The target is a DUF5648 domain-containing protein from Agaricaceae.

Target sequence: MQLNIPLVSFIALAFTAVAANATTNTSSSVVSTKTVTYCPTTTPVPVCPPLTQTIPLRRMWNGDLTSHFYSTYGLEVAQFGTQGYSEEPPQGRVYATQVDGTVPLWRCNLNQGTPQIDYFYTADAAEFQAQVAGGCQVMPDPAAAGISQGIGYLHPRPQCNAVPLYRLYSSARFDHFYTINETERQNNINTGLYADQGITGYVIPN

Starting minibinder sequence: DPFDELRDELIELYDEGDLDGIYDAIDKALDTEDKLEYIDVVAEFLVKIVKKNGDMERFNKIYAHAAKN

Predicted starting complex, target first:
Amino acid sequence: MQLNIPLVSFIALAFTAVAANATTNTSSSVVSTKTVTYCPTTTPVPVCPPLTQTIPLRRMWNGDLTSHFYSTYGLEVAQFGTQGYSEEPPQGRVYATQVDGTVPLWRCNLNQGTPQIDYFYTADAAEFQAQVAGGCQVMPDPAAAGISQGIGYLHPRPQCNAVPLYRLYSSARFDHFYTINETERQNNINTGLYADQGITGYVIPN
Amino acid sequence: DPFDELRDELIELYDEGDLDGIYDAIDKALDTEDKLEYIDVVAEFLVKIVKKNGDMERFNKIYAHAAKN
């Protein structure tokens, strides 16, 4: 976006994310300010954690249950692999411990113990609490120490080259399906079998 | 590389039938600051023994041991 704000008249020098001292100095013995009210911003420079703090968000599919399952815990993935799930390409990477500005990816399951088992993930704490109140059963978090709930941390907005993790839902399959692949997303919407449920959050790309 | 060392060690111990040796190797690896990476090595090993030999008995025993950590 280009905002062409001429600097020839200094009527207001405040800008969107950084409040510049808008009144440039009328530089006589009068201005200054030193006060011209430029606040050096204390806005933190965004710091993106190194990729070594990320782990893959692994995806699995069971065609008999028409169910997608996601995990960041390798033993859990191995266990689900003995239960008819097959691993598919990972859906980006999440942080194993919380980084400033990131939020947990919570998980719970619906219809536990039935062929309509549906694993649900959200980074919206209010949505998660509503689902739990409605009977979604919280699953044990992965065995990483210090993760209180959820399977890792992701960005709520596009930061650090993170990409959208899209959520889709099929009422015919009782299946929440998450993908970072735009072609995969659109193909599943185009079949009419999955409805778009927006962006769950932003994950580091593979 | 310590991860390759564990991969090779687990396979060797498995081929020898040394389940207690497998448990000791896992305990040592998971008592480190690289626990998450070592968990992935153990998981890879478990997948291998099922794919190669159908050995669900040892899969279940080793999984239960590793998951306690």
């Amino acid at each position: 976006m280009q905002l062409n704000i001429p600097l020839v008249s200094f009527i207001a020098l405040a800008f969107t994310a950084v409040a510049a001292n808008a009144t440039t100095n009328t530089s006589s013995s009068v201005v200054s300010t030193k006060t011209v009210t430029y606040c050096p911003t204390t806005t933190p420079v965004p710091v993106c954690p190194p990729l070594t703090q990320t782990i893959p968000l692994r995806r699995m599919w069971n065609g008999d249950l028409t169910s997608h399952f996601y995990s960041t815990y390798g033993l859990e993935v191995a266990q689900f692999g003995t239960q008819g799930y097959s691993e598919e390409p990972p859906q980006g990477r999440v942080y194993a411990t919380q980084v400033d500005g990131t939020v947990p990816l919570w998980r719970c399951n619906l219809n536990q113990g039935t062929p309509q088992i549906d694993y649900f993930y959200t980074a919206d704490a209010a949505e998660f609490q509503a689902q739990v109140a409605g009977g979604c059963q919280v699953m044990p978090d992965p065995a990483a120490a210090g993760i209180s709930q959820g399977i890792g941390y992701l960005h709520p907005r596009p930061q650090c080259n993170a990409v959208p993790l899209y959520r889709l839902y099929s009422s015919a399959r009782f299946d929440h399906f998450y993908t970072i692949n735009e072609t995969e997303r659109q193909n599943n919407i185009n079949t009419g079998l999955y409805a778009d449920q927006g962006i769950t959050g932003y994950v580091i790309p593979n | 590389d310590p991860f390759d060392e564990l991969r090779d060690e687990l396979i060797e111990l498995y081929d020898e039938g040394d389940l207690d040796g497998i448990y000791d190797a896992i305990d040592k690896a998971l008592d480190t600051e690289d626990k998450l990476e070592y968990i992935d090595v153990v998981a890879e090993f478990l997948v291998k023994i099922v794919k190669k030999n159908g050995d669900m008995e040892r899969f279940n025993k080793i999984y239960a041991h590793a998951a306690k950590n």

All structures and binding outcomes here are computed, not measured, and may be mistaken.

## Design 1: Met56, Phe59, Ala66

Q: In the starting binder, the first baseline, Met56 touches target Thr82, Phe59 touches target Ala78, Gln79 and Thr82, and Ala66 touches target Leu75. Would Met56 to Lys, Phe59 to Trp and Ala66 to Gly be a step backward?

A: Yes, predicted binding worsens. Binder Gly66 gains a backbone hydrogen bond to target Tyr73, and binder Leu36 meets target Ile55. However, the mutated positions lose target Thr82, Gln79 and Leu75 respectively, which may outweigh those gains.

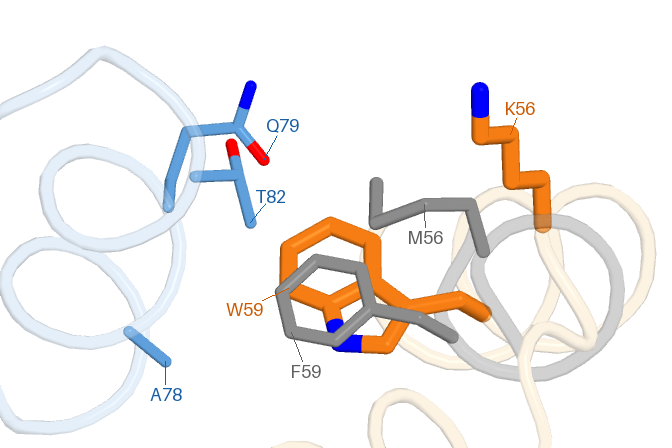
Phe59 to Trp and Met56 to Lys, with old side chains gray, new ones orange, and target Ala78, Gln79 and Thr82 blue. Each close-up shows one of several predicted models, with close polar atoms joined by dashes; a bond that most other predictions lack is treated as absent in the text.

## Design 2: Leu36, Ala43, Val47

Q: Binder Leu36 grazes target Ala96, Ala43 rests on target Gly74 and Leu75, and Val47 meets target Ala78. Can Leu36 to Glu, Ala43 to Gly and Val47 to Leu be considered beneficial?

A: Yes, the predicted gain is large, making this the baseline. Leu47 reaches target Gly81 and Thr82, Glu36 and Gly43 make only light contact, and binder Ile39 trades target Leu75 for Gly74. Shrinking one side chain while lengthening another may seat helix 3 better, though no mutation is isolated.

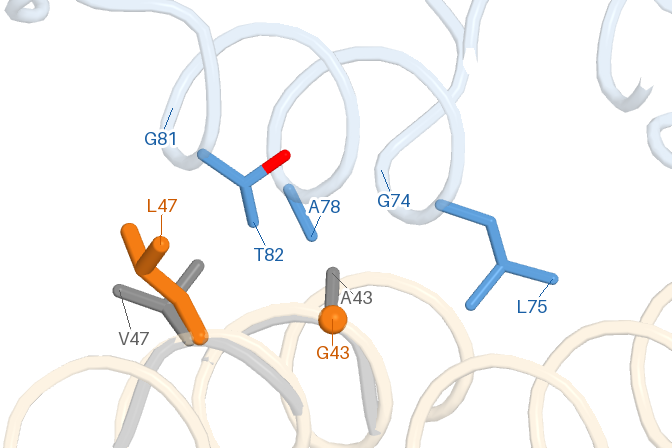
Ala43 to Gly and Val47 to Leu near target Gly74, Leu75, Ala78, Gly81 and Thr82, with the old binder overlaid on the new pose.

## Design 3: Gly43, Ala64

Q: Binder Gly43 skims target Gly74, Leu75 and Ala78; binder Ala64 has no stable contact. How do Gly43 to Ile and Ala64 to Trp affect binding?

A: Very negatively, the prediction suggests. No reliable complex emerges; isoleucine may crowd the target helix, though tryptophan could contribute.

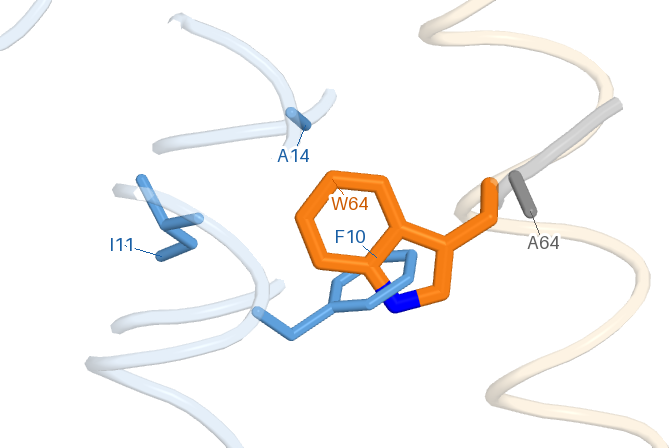
Ala64 to Trp, overlaid on the earlier pose near target Phe10, Ile11 and Ala14.

## Design 4: Phe59, Ala64

Q: Binder Phe59 lies against target Ala78, Gln79 and Thr82, while binder Ala64 lacks a steady partner. Which binds more strongly, the baseline or Phe59 to Leu with Ala64 to Ile?

A: The baseline, by a wide predicted margin. The variant's placement is uncertain, possibly because leucine cannot replace the ring's broad surface.

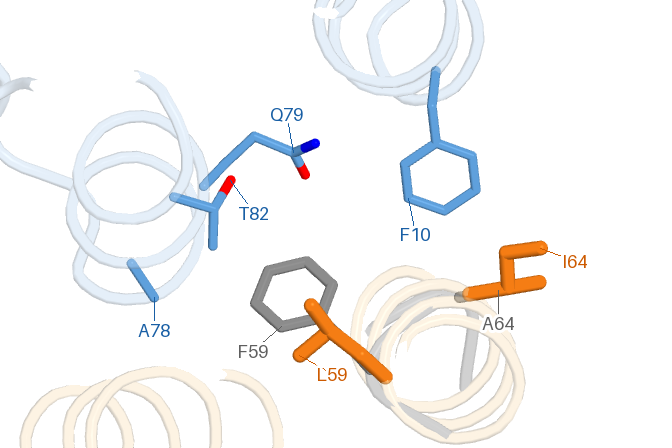
Phe59 to Leu and Ala64 to Ile, overlaid on the earlier pose near target Phe10, Ala78, Gln79 and Thr82.

## Design 5: Glu36, Val50, Phe59

Q: Binder Glu36 brushes target Ile55 and Ala96; binder Val50 and Phe59 share target Thr82. What follows from Glu36 to Lys, Val50 to Ile and Phe59 to Trp?

A: Greatly reduced predicted binding. Trp59 keeps its predecessor's partners, Lys36 meets target Ala96, and binder Asp40 hydrogen-bonds to target Gly74's backbone. Ile50 loses contact, but that hardly explains so large a drop.

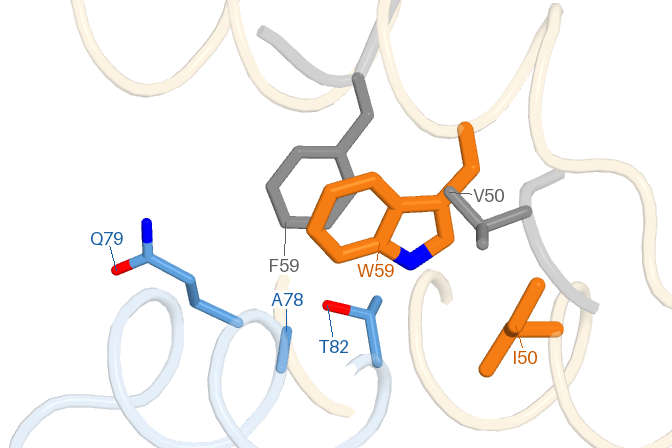
Phe59 to Trp and Val50 to Ile beside target Ala78, Gln79 and Thr82.

## Design 6: Ile39

Q: Binder Ile39 sits against target Tyr73 and Gly74. Would Ile39 to Tyr be a setback?

A: Yes, predicted binding falls sharply, with no dependable pose. The larger ring probably fits poorly where the target's loop meets its helix.

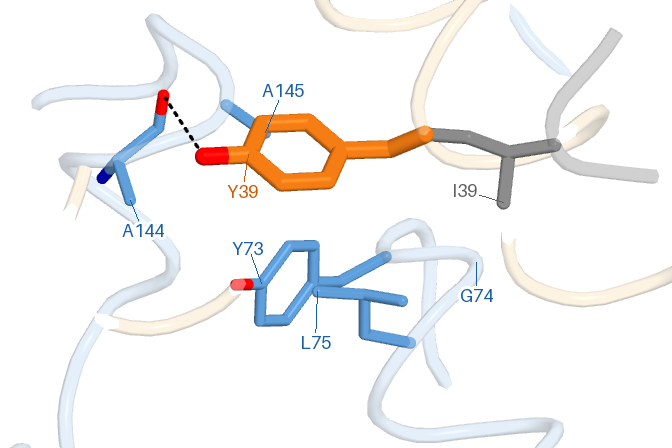
Ile39 to Tyr among target Tyr73, Gly74, Leu75, Ala144 and Ala145.

## Design 7: Phe59

Q: Binder Phe59 covers target Ala78, Gln79 and Thr82. Is Phe59 to Tyr beneficial?

A: No, it is predicted to be highly detrimental, leaving the complex unresolved. The added hydroxyl may lack room or a hydrogen-bond partner.

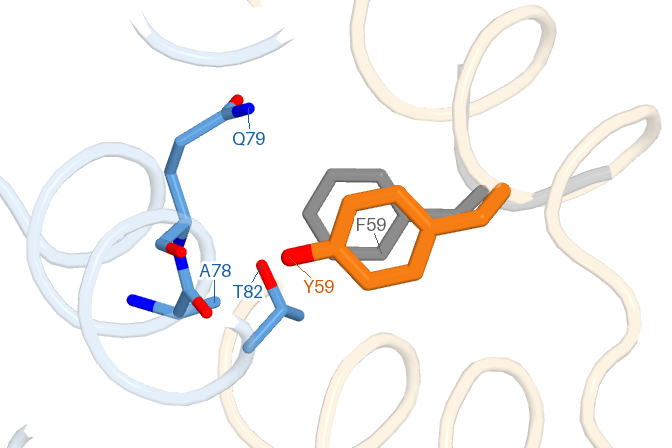
Phe59 to Tyr, overlaid on the earlier pose beside target Ala78, Gln79 and Thr82.

## Design 8: Glu12, Gly43

Q: Binder Glu12 has no lasting contact, and Gly43 skims the target helix. What is the impact of Glu12 to Lys with Gly43 to Ala?

A: Strongly negative in the prediction, with no trustworthy pose. Even a methyl group may crowd this spot once binder Leu47 is present, although the charge reversal could also matter.

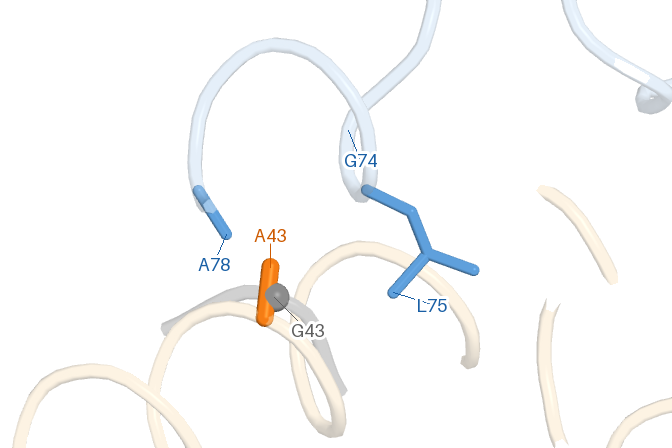
Gly43 to Ala facing target Gly74, Leu75 and Ala78.

## Design 9: Ile39, Leu46

Q: Binder Ile39 contacts target Tyr73 and Gly74; binder Leu46 grazes target Leu75 and Ala78. How does Ile39 to Asn with Leu46 to Gln rank against the baseline?

A: The baseline is predicted to bind far more strongly. The variant cannot be placed reliably; polar amides probably substitute poorly for hydrophobic packing.

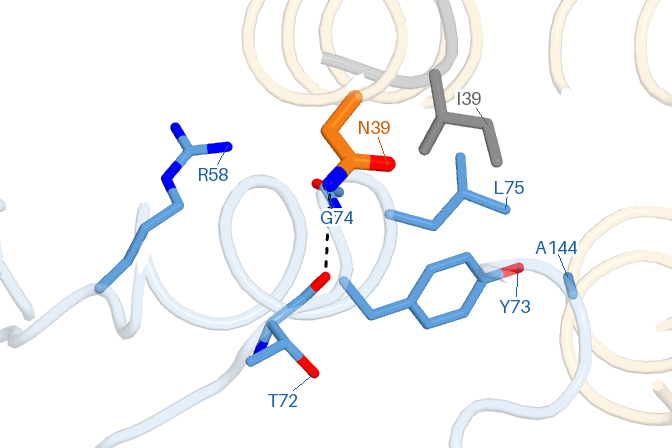
Ile39 to Asn near target Arg58, Tyr73, Gly74 and Leu75.

## Design 10: Val42

Q: Binder Val42 rests on target Leu75. What is the consequence of Val42 to Ile?

A: Enhanced predicted binding, and a new baseline. Ile42 only brushes target Leu75, but binder Ile39 gains that residue and binder Tyr63 gains target Tyr73. Binder Val50 and Phe59 lose target Thr82. The benefit may come from the interface resettling.

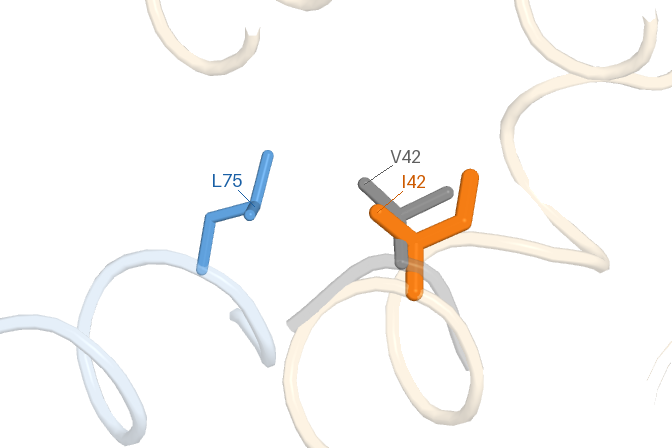
Val42 to Ile beside target Leu75.

## Design 11: Leu6, Asp27

Q: Binder Leu6 and Asp27, in helices 1 and 2, make no steady target contact. Would Leu6 to Phe with Asp27 to Asn be a step backward?

A: No, it is a predicted step forward and becomes the baseline. Neither new residue engages the target, though binder Val50 regains target Thr82. The effect may be indirect, through the binder's fold.

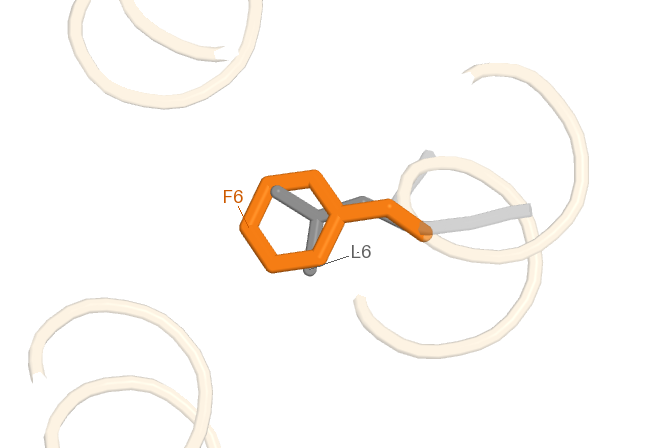
Leu6 to Phe, with the old binder overlaid on the new pose and no target residue close enough to draw.

## Design 12: Phe59

Q: Binder Phe59 now touches target Ala78 and Gln79. Can Phe59 to Tyr count as beneficial here?

A: No, modelled binding suffers greatly and the pose becomes uncertain. The hydroxyl seems unwelcome in both backgrounds.

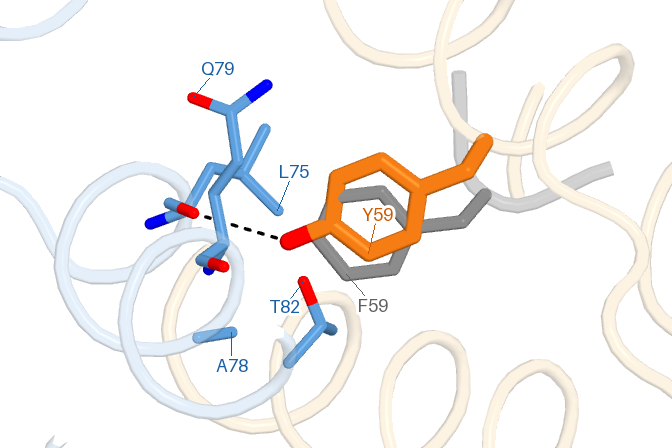
Phe59 to Tyr near target Leu75, Ala78, Gln79 and Thr82.

## Design 13: Leu47, Met56, Asn60

Q: Binder Leu47 spans target Ala78, Gly81 and Thr82; binder Met56 touches target Thr82, and Asn60 grazes target Gln79. How would you describe Leu47 to Tyr, Met56 to Asn and Asn60 to Thr?

A: Very damaging to predicted binding, with no convincing complex. Tyrosine may be too bulky, while asparagine removes methionine's hydrophobic reach.

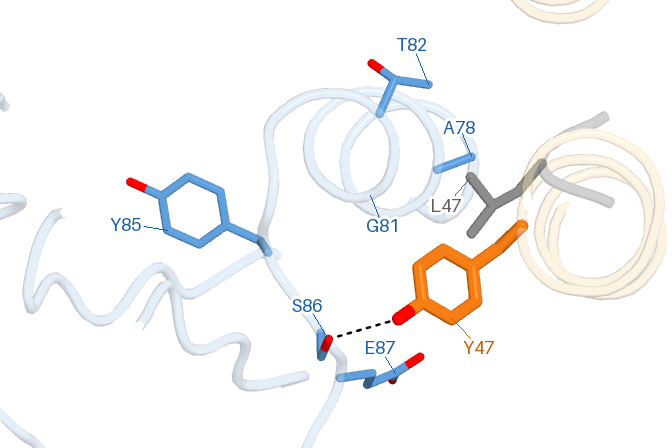
Leu47 to Tyr near target Ala78, Gly81, Thr82 and Tyr85.

## Design 14: Gly43, Leu47, Tyr63

Q: Binder Gly43 and Leu47 face target Ala78; binder Tyr63 contacts target Tyr73, Leu75, Glu76 and Gln79. Which is stronger, the baseline or Gly43 to Ala, Leu47 to Val and Tyr63 to Trp together?

A: The baseline is predicted to be much stronger. The variant has no reliable pose; undoing two earlier mutations and enlarging a well-packed ring could each contribute.

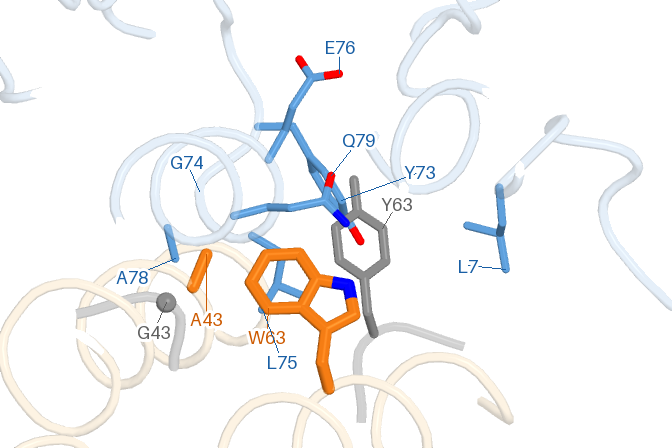
Tyr63 to Trp and Gly43 to Ala, overlaid on the earlier pose near target Tyr73, Leu75, Glu76, Ala78 and Gln79.

## Design 15: Lys51, Phe59

Q: Binder Lys51 brushes target Gly81, and binder Phe59 meets target Ala78 and Gln79. What results from Lys51 to Glu with Phe59 to Ala?

A: Much weaker computed binding and an unsettled pose. Losing the ring is a plausible cause, though the charge reversal may add to it.

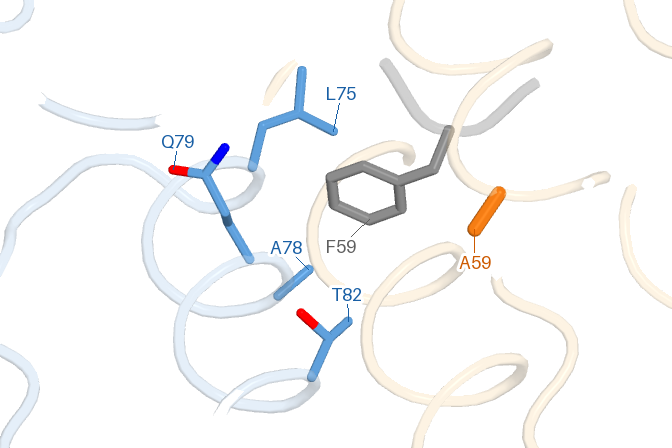
Phe59 to Ala, overlaid on the earlier pose near target Leu75, Ala78, Gln79 and Thr82.

## Design 16: Ile42, Ala66, Ala67

Q: Binder Ile42 and Ala66 graze target Leu75, and both binder alanines graze target Ala144. Would Ile42 to Val, Ala66 to Gln and Ala67 to Ser lose ground?

A: Yes, predicted binding worsens. Gln66 settles against target Leu75, while binder Tyr63 hydrogen-bonds to target Gln79 but leaves target Tyr73 and Glu76. Binder Glu36 loses target Ala145. The lost packing may outweigh the gains.

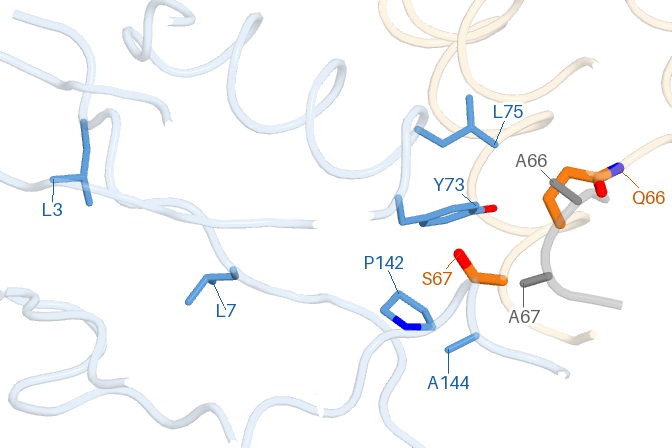
Ala66 to Gln and Ala67 to Ser near target Tyr73, Leu75, Pro142 and Ala144.

## Design 17: Asp40

Q: Binder Asp40 forms a salt bridge with target Arg58. Can Asp40 to Glu be regarded as beneficial?

A: No, it is predicted to be detrimental. The bridge survives, but binder Glu36 loses target Ala145, perhaps because the longer acid nudges helix 3.

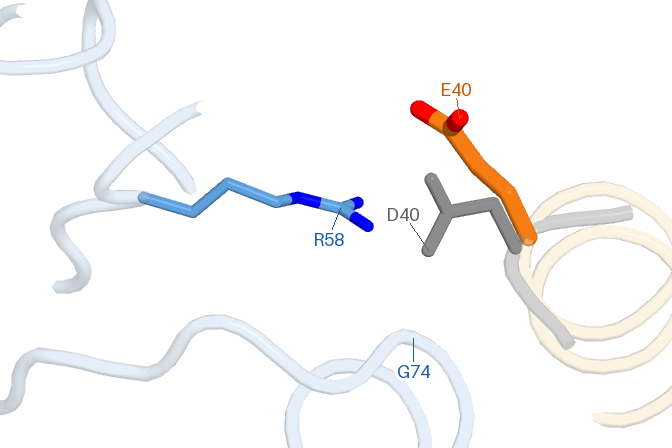
Asp40 to Glu beside target Arg58 and Gly74.

## What the target wants

Design 11 is the best overall, with far better predicted binding than the start. It carries Leu6 to Phe, Asp27 to Asn, Leu36 to Glu, Val42 to Ile, Ala43 to Gly and Val47 to Leu.

Final sequence: DPFDEFRDELIELYDEGDLDGIYDAINKALDTEDKEEYIDVIGEFLLKIVKKNGDMERFNKIYAHAAKN

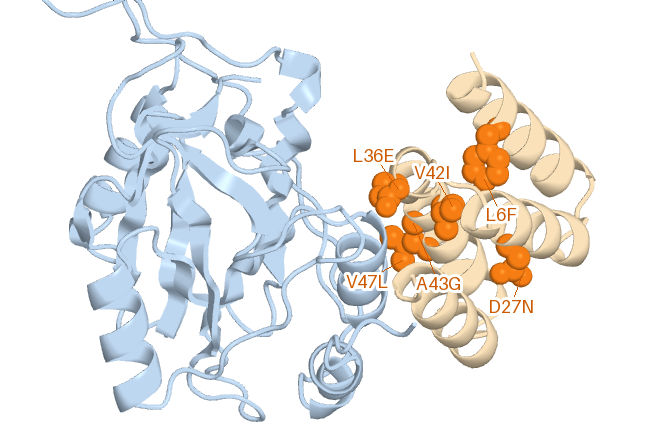
The final complex, with the target pale blue, the binder pale orange and side chains changed from the start as orange spheres.

The predictions favor a mostly hydrophobic face on binder helices 3 and 4, covering target Tyr73 through Thr82. Binder Ile39 and Tyr63 hold one end, Phe59 the middle, and Leu47, Val50 and Met56 the other. Alongside, binder Asp40 pairs with target Arg58, and binder Glu36 rests on target Ala145.

Single mutations in the binder favor isoleucine at 39 and 42, phenylalanine at 59 and the shorter acid at 40. Combined mutations suggest, less directly, keeping glycine at 43, leucine at 47 and tyrosine at 63. The predictions argue against tyrosine at 39 or 59 and, more tentatively, against added bulk at 43 or polar replacements across the hydrophobic face.